# Shaping a nanobody against a Rhodoferax STAS-like domain

The target, a STAS-like domain-containing protein from an unclassified Rhodoferax: MTTQIALHQYAIGRMLCMRCSAVPIRKTIELAFENEREVIVNFTGVEVTQSFVDELLGALILRDGPEIMQRLILKGCSEQTRGIVKFVAADRAEQFLLATH

The starting nanobody: QVQLQESGGGLVQAGGSLRLSCAASGTTISDYDMGWYRQAPGKQREWVAGILDDGNTKYADFVKGRFTISRDNAKNTVFLQMNSLKPEDTAVYYCNRFDVLRGTPLDPWGKGTQVTVSS

Backbone model:
């Protein structure tokens, strides 16, 4: 019932750091949302940059609004990754709200 | 529909022990950080302990060394072993899922289980 996207399958080494690496993964998330209420994004074994997370998740939040966050389940996040995802999500949610008033 | 059912509370004398259980349905708890929270009358709900999706555990300072969080993924259940209970531990105890992206506990909450520690 729930699609799981394992980020380590897209990594070279242990890093995902470029926006271009995020785009095909984001499109996979978008496609999964057509058939699934929730999608799991698994960060196990991978470290990420703010630019990568912003293109992967931030773009979805900015486009579709903060309600999309209820459909994204993040697992396997390191402490550093948890900080990055919280920052990106808050920043893009605020931008969405400012743009819609 | 997600349901969380807490049980195992009761009346116990100071120094005693209780084991709380949280059975989940409509969700897979191994996909989440899970937490125990408590709320005493007239106070805000406060975090007690957490178990991360990778199995690491964390505890609030006021319960360090006295409580142990664990889970059984096959039973979709989280536990809180509570030892050396004090009257100030009296509260309704809740379990919940934690949303990493939002940084908050998720709806819904269960009804909780009452723990009462007498002096």
């Amino acid at each position: 019932m729930t699609t799981q996207i394992a980020l380590h399958q897209y990594a070279i080494g242990r890093m995902l750091c470029m926006r271009c690496s995020a785009v095909p993964i984001r499109k996979t998330i978008e496609l999964a949302f057509e058939n699934e209420r929730e999608v799991i994004v698994n960060f196990t074994g991978v470290e990420v940059t703010q630019s990568f997370v912003d293109e992967l998740l931030g773009a979805l939040i900015l486009r579709d609004g903060p309600e999309i966050m209820q459909r994204l389940i993040l697992k396997g996040c390191s402490e550093q990754t948890r900080g990055i995802v919280k920052f990106v999500a808050a920043d893009r949610a605020e931008q969405f709200l400012l743009a819609t008033h | 529909q997600v349901q969380l059912q807490e049980s195992g509370g009761g009346l116990v004398q100071a120094g005693g022990s209780l084991r709380l259980s949280c059975a989940a349905s409509g969700t897979t708890i191994s996909d989440y950080d899970m937490g125990w929270y408590r709320q005493a009358p007239g106070k805000q709900r406060e975090w007690v302990a957490g178990i991360l999706d990778d199995g690491n555990t964390k505890y609030a300072d006021f319960v360090k060394g006295r409580f142990t969080i664990s889970r059984d993924n096959a039973k979709n259940t989280v536990f809180l072993q509570m030892n050396s209970l004090k009257p100030e531990d009296t509260a309704v105890y809740y379990c919940n899922r934690f949303d990493v992206l939002r940084g908050t506990p998720l709806d819904p909450w269960g009804k909780g289980t009452q723990v009462t520690v007498s002096s």

The site combined helices, strands and loops of the target. In the starting model, nanobody Leu101 in CDR3 lay against a hydrophobic patch of target Met69, Leu72, Leu74, Val85 and Ala89. From CDR1 and CDR2, Asp33 and Asp53 formed salt bridges with target Arg82, Asp31 paired with target Lys75, and Tyr32 rested on target Ile73.

Every structure and binding effect here was computed, and none was measured. Each variant was compared with the parent sequence, meaning the best design up to that point. All replacements were in the nanobody, and numbering runs sequentially along each chain, without an antibody scheme.

## Leucine 52 to tyrosine, valine 100 to leucine

This variant was predicted to bind better and became the parent sequence. In CDR2, Leu52 had only grazed target Arg82, whereas tyrosine lay against Arg82 and Glu79 and hydrogen-bonded to the latter. In CDR3, the longer Leu100 reached beyond target Arg82 to Leu74, Cys77, Val85 and Lys86. Either replacement could have supplied the gain.

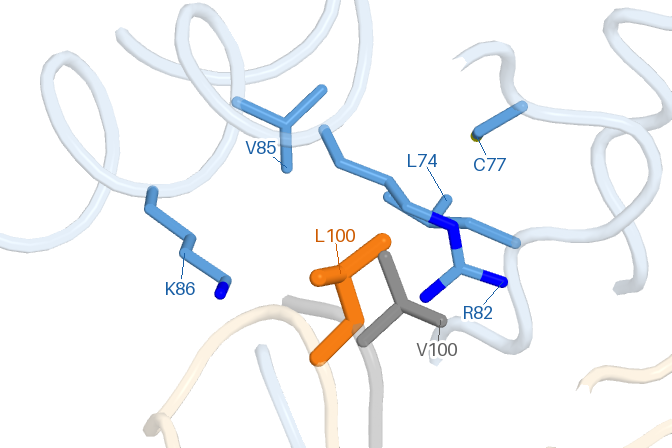
Valine 100 to leucine beside target Leu74, Cys77, Arg82, Val85 and Lys86, with the old side chain gray, the new one orange and the target's residues blue. These views use one predicted model apiece and draw its polar contacts as dashes; some don't hold up in repeat predictions, and the text doesn't count them.

## Tyrosine 32 to aspartate, leucine 100 to isoleucine, arginine 102 to glycine

Predicted binding was much weaker, and the variant found no reliable pose. In the parent sequence, Tyr32 had covered target Ile73, and Arg102 in CDR3 had leaned on target Met69 and Gln70. Putting a charge beside isoleucine and deleting a long side chain may both have cost packing, quite apart from the altered branching at 100.

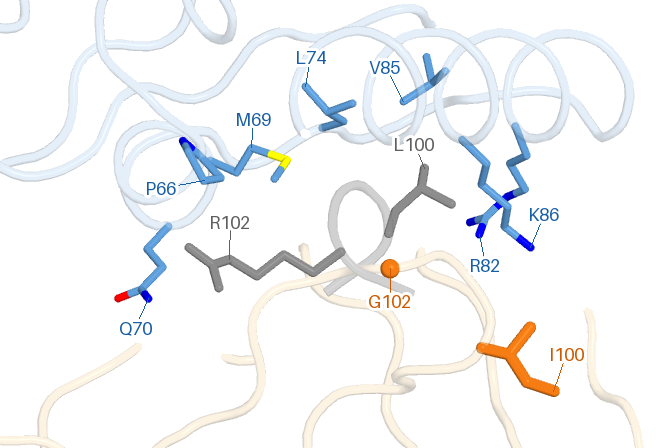
Leucine 100 to isoleucine and arginine 102 to glycine, laid onto the earlier pose near target Met69, Gln70, Leu74 and Arg82.

## Tyrosine 52 to lysine, leucine 100 to methionine, leucine 101 to tyrosine

These replacements came out far behind in the prediction, with no dependable placement on the target. Tyrosine at 101 may have brought a hydroxyl into the hydrophobic patch without a partner for it. But the residues facing target Glu79 and Arg82 changed too, so the cause stayed open.

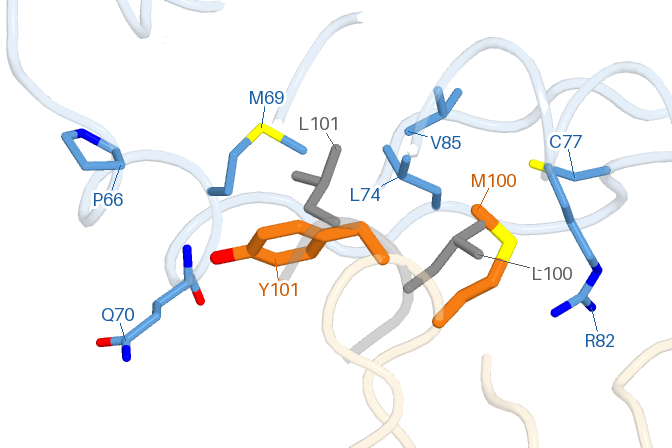
Leucine 101 to tyrosine and leucine 100 to methionine, with target Met69, Leu74, Arg82 and Val85.

## Aspartate 31 to tyrosine, tyrosine 52 to glutamate, leucine 101 to valine

The variant was predicted to bind far worse, and its orientation was uncertain. Asp31 had touched target Ile40 and paired with Lys75, a salt bridge tyrosine cannot make. Glutamate at 52 might have been repelled by target Glu79, and valine might have been too short for the hydrophobic patch.

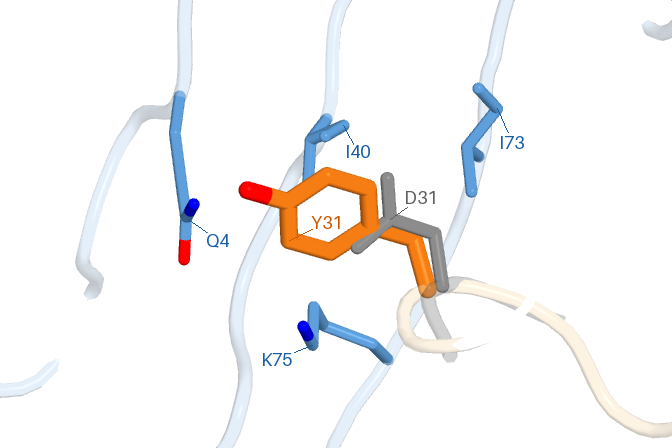
Aspartate 31 to tyrosine, overlaid on the earlier pose beside target Gln4, Ile40, Ile73 and Lys75.

## Aspartate 99 to serine, leucine 100 to valine

This CDR3 pair was predicted to diminish binding sharply, leaving no trustworthy pose. Asp99 had merely brushed target Met69, while Leu100 had packed broadly around target Leu74 and Val85. Shortening it may have mattered in this setting, although the starting design had docked with valine there, so the contacts did not fully explain the drop.

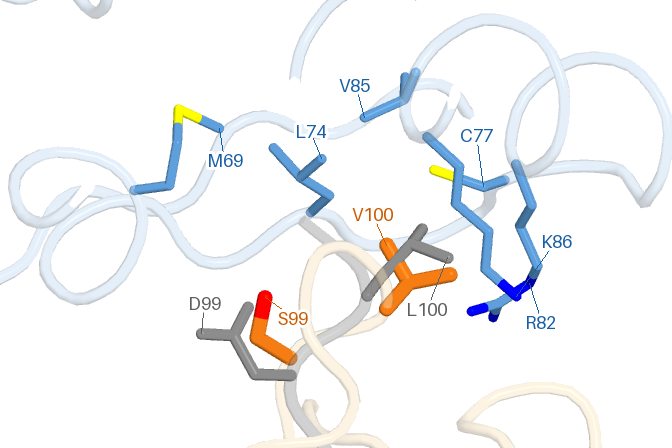
Leucine 100 to valine and aspartate 99 to serine, near target Met69, Leu74, Arg82 and Val85.

## Phenylalanine 98 to glutamate, leucine 100 to valine, leucine 101 to phenylalanine

Predicted binding was much stronger, and all three CDR3 replacements entered the parent sequence. Phe101 kept the contacts of leucine and also reached target Leu57 and Ile61, suggesting a pocket deeper than leucine could fill. Val100 drew back to target Leu74 and Arg82, and neither residue at 98 touched the target steadily. The aromatic ring was the likeliest source of the gain, though it was not tested alone.

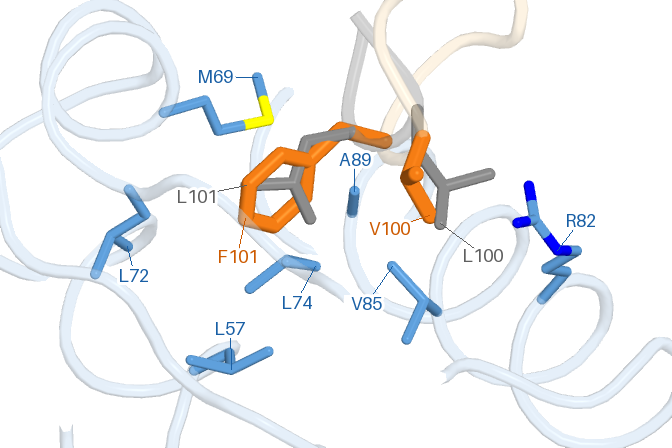
Leucine 101 to phenylalanine and leucine 100 to valine, among target Leu57, Met69, Leu72, Leu74, Arg82, Val85 and Ala89.

## Lysine 58 to glycine, valine 100 to isoleucine, phenylalanine 101 to leucine

The prediction put this variant far behind and could not place it with confidence. Glycine removed the salt bridge between Lys58 in CDR2 and target Glu79. Leucine at 101 probably gave up the deep contacts with target Leu57 and Ile61, while the effect of the bulkier residue at 100 could not be separated.

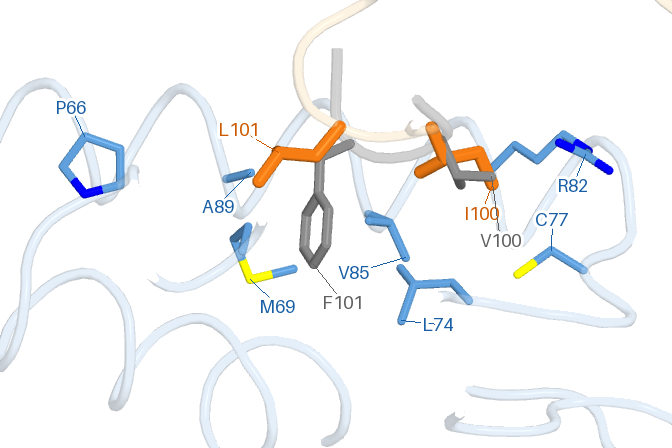
Phenylalanine 101 to leucine and valine 100 to isoleucine, with target Met69, Leu74, Arg82, Val85 and Ala89.

## Tyrosine 52 to glutamate, aspartate 53 to tyrosine, lysine 58 to asparagine

Together these CDR2 replacements were predicted to diminish binding greatly, and no convincing pose emerged. Asp53 had touched target Lys75, hydrogen-bonded to the Gly76 backbone and paired with Arg82. The variant lost that carboxylate and offered target Glu79 an acid while withdrawing its lysine partner, which plausibly spoiled the charge match.

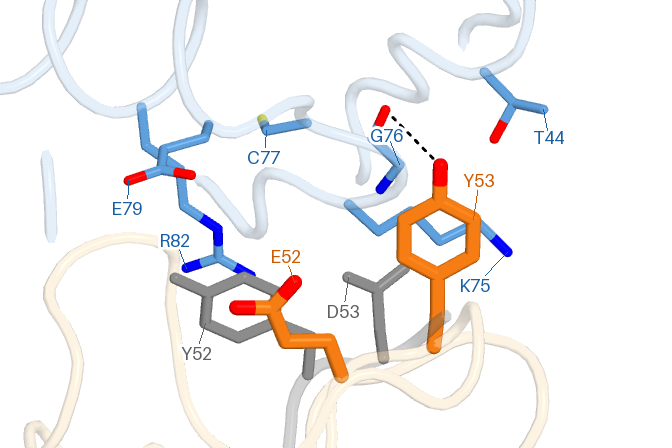
Aspartate 53 to tyrosine and tyrosine 52 to glutamate, beside target Lys75, Gly76, Glu79 and Arg82.

## Tyrosine 32 to arginine, aspartate 33 to asparagine, aspartate 53 to arginine

Here the nanobody was predicted to bind much worse, without a settled position. Both aspartates that had paired with target Arg82 were gone, and the new arginines added positive charge near target Lys75 and Arg82. Repulsion in place of attraction was a reasonable explanation.

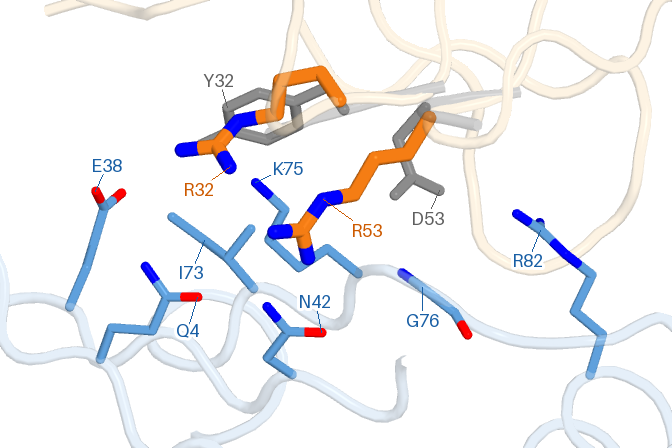
Aspartate 53 to arginine and tyrosine 32 to arginine, set onto the earlier pose near target Glu38, Ile73, Lys75 and Arg82.

## Tyrosine 32 to arginine, tyrosine 52 to tryptophan, phenylalanine 101 to threonine

This combination came out far behind in the prediction and gave no credible complex. Small, polar threonine seemed a poor substitute for the ring that had filled the pocket. The tyrosines lying on target Ile73 and Glu79 had also been replaced, and either loss could have contributed.

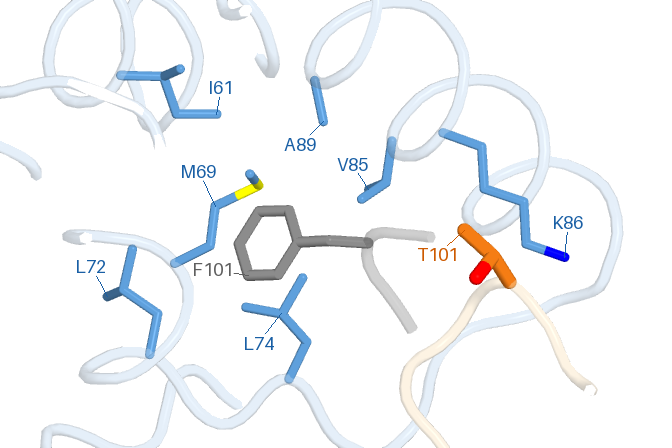
Phenylalanine 101 to threonine, superimposed on the earlier pose among target Ile61, Met69, Leu72, Leu74, Val85 and Ala89.

## Tyrosine 32 to methionine, tyrosine 52 to proline

Predicted binding was weaker. Met32 still rested on target Ile73, but Pro52 lost the hydrogen bond to target Glu79 and scarcely reached Arg82. Lys58 also let go of target Glu79, and Asp53 stopped packing against target Lys75. New contacts, including a salt bridge from nanobody Arg97 to target Glu38, apparently did not make up for the loosened CDR2.

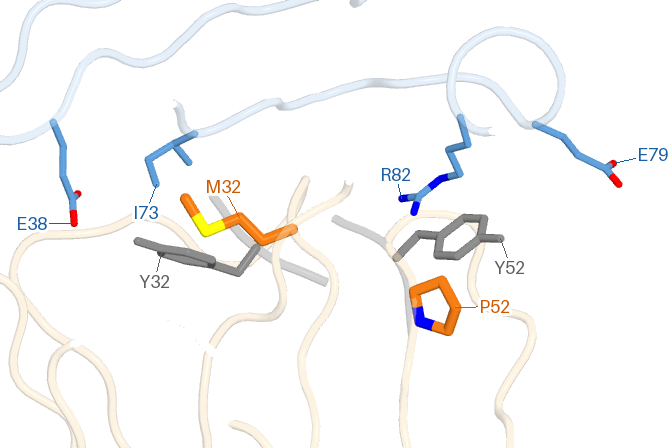
Tyrosine 52 to proline and tyrosine 32 to methionine, with target Glu38, Ile73, Glu79 and Arg82.

## Serine 30 to leucine, aspartate 53 to glycine

The variant was predicted to bind far worse. Position 30 in CDR1 only skimmed target Lys75 with either side chain. Gly53, however, lost both the salt bridge to target Arg82 and the hydrogen bond to the Gly76 backbone, and neighbouring Tyr52 came away from target Glu79. Although Val100 gained contact with target Val85, the pattern suggested that Asp53 had anchored CDR2.

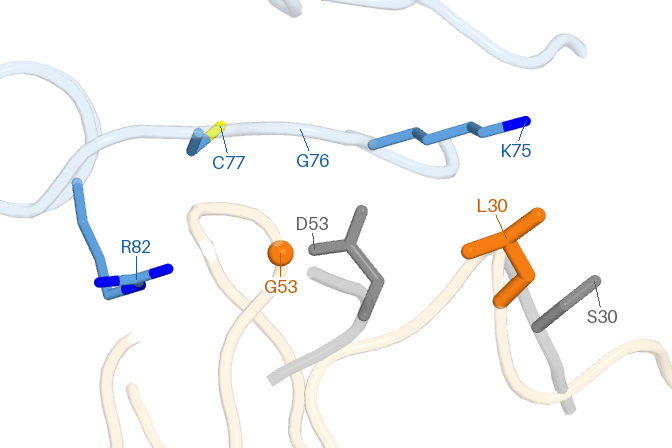
Aspartate 53 to glycine and serine 30 to leucine, near target Lys75, Gly76, Cys77 and Arg82.

## Lysine 58 to glycine, phenylalanine 101 to leucine, aspartate 107 to glycine

These replacements were predicted to diminish binding severely, and the nanobody shifted on the target. Leu101 lay against target Lys86, outside the pocket, and both residues 52 and 58 lost hold of target Glu79. Position 107 in CDR3 made no lasting contact before or after. Fresh bonds from Tyr32 and Arg97 to target Glu38 seemed little compensation for the vacated pocket.

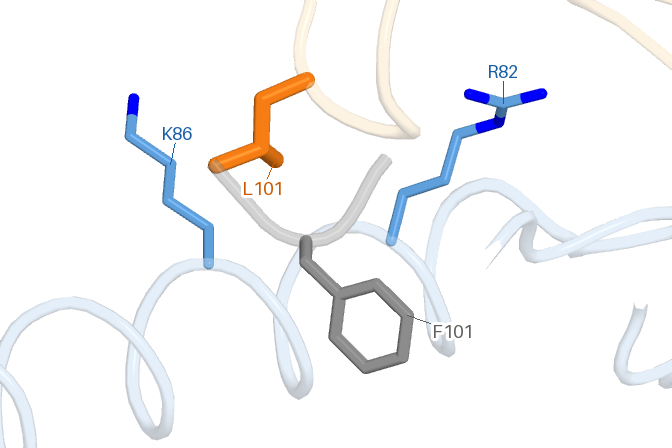
Phenylalanine 101 to leucine, with the old binder laid onto the new pose beside target Arg82 and Lys86.

## Aspartate 33 to asparagine, lysine 58 to tryptophan

Predicted binding was far weaker, with no well-defined pose. Each replacement removed a charged partner: Asp33 for target Arg82, and Lys58 for target Glu79. Asparagine keeps roughly the shape of aspartate, so charge may have been what counted at 33, but the bulky tryptophan could also have been responsible.

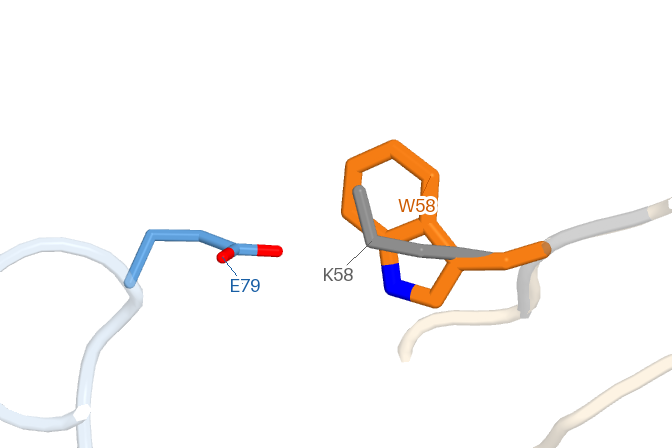
Lysine 58 to tryptophan, placed on the earlier pose next to target Glu79.

## Tyrosine 52 to arginine, phenylalanine 101 to tryptophan

This pair came out behind in the prediction. Trp101 touched the same pocket residues as phenylalanine and added hydrogen bonds to the backbone of target Met69 and Leu72. Arg52 formed a salt bridge with target Glu79 as Lys58 lost its own, and hydrogen-bonded to the target Cys77 backbone, though it sat close to the like-charged target Arg82. The contacts alone did not account for the decline.

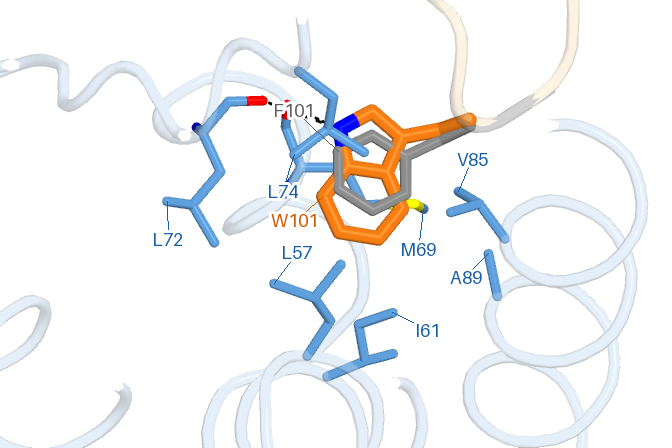
Phenylalanine 101 to tryptophan, surrounded by target Leu57, Ile61, Met69, Leu72, Leu74, Val85 and Ala89.

## Tyrosine 52 to arginine, aspartate 99 to serine

These replacements were predicted to boost binding and were carried forward. Arg52 again took over target Glu79 from Lys58 and lay against target Arg82, whose charge may have been offset by Asp33 and Asp53. Asp31 gained packing on target Ile40 and Lys75 as Asp53 eased off Lys75, and Arg97 paired with target Glu38.

Position 99 had no steady target contact with either residue, so any effect there was probably indirect. Since Arg52 appeared in the previous variant too, tryptophan at 101 became the likelier cause of that decline, although Ser99 also distinguished the two.

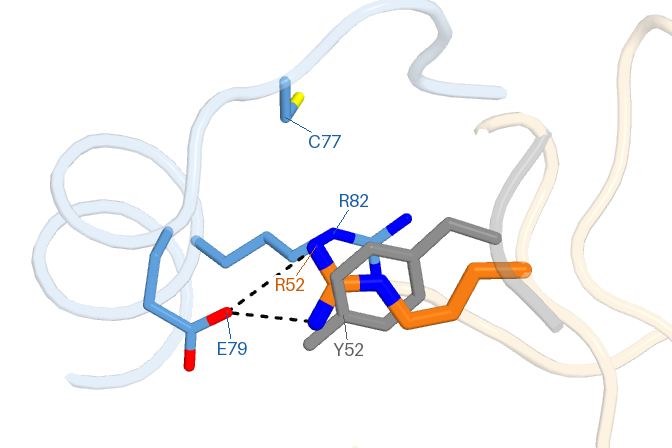
Tyrosine 52 to arginine, beside target Cys77, Glu79 and Arg82.

## The resulting design and the target's preferences

That last variant was the best overall, with a confidently modelled interface and far stronger predicted binding than the start. It carried Arg52, Glu98, Ser99 and Phe101, while position 100 had returned to valine.

Its sequence: QVQLQESGGGLVQAGGSLRLSCAASGTTISDYDMGWYRQAPGKQREWVAGIRDDGNTKYADFVKGRFTISRDNAKNTVFLQMNSLKPEDTAVYYCNRESVFRGTPLDPWGKGTQVTVSS

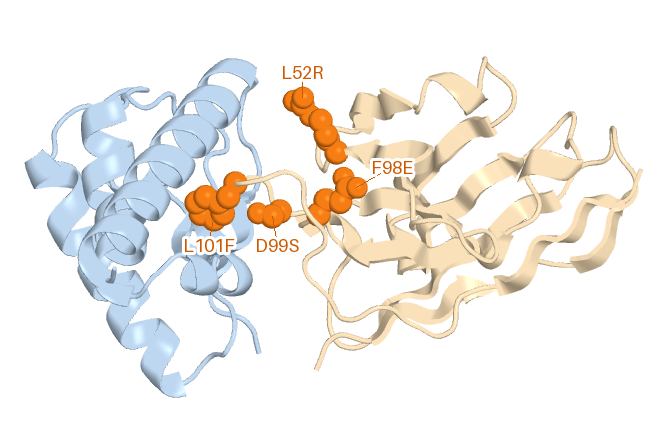
The whole final complex, with the target pale blue, the nanobody pale orange and the side chains that differ from the start as orange spheres.

The predictions favored a nonpolar aromatic ring at nanobody position 101, with phenylalanine reaching target Leu57 and Ile61. Valine at 100 sufficed beside that ring, and Tyr32, Arg102 and Leu106 covered target Ile73, Met69 and Gln70, respectively.

Around this core they favored matched charges: aspartates at 33 and 53 for target Arg82, aspartate at 31 for target Lys75, and arginine at 97 for target Glu38. Position 52 did well with a long side chain able to bond to target Glu79, whether tyrosine or arginine. The Lys58 salt bridge seemed dispensable once Arg52 supplied one.

The predictions argued against removing those aspartates, putting an acid or proline at 52, or exchanging Phe101 for a smaller, more polar or bulkier residue. Because every variant combined replacements, these preferences remained inferences, and whether any design really binds is unknown.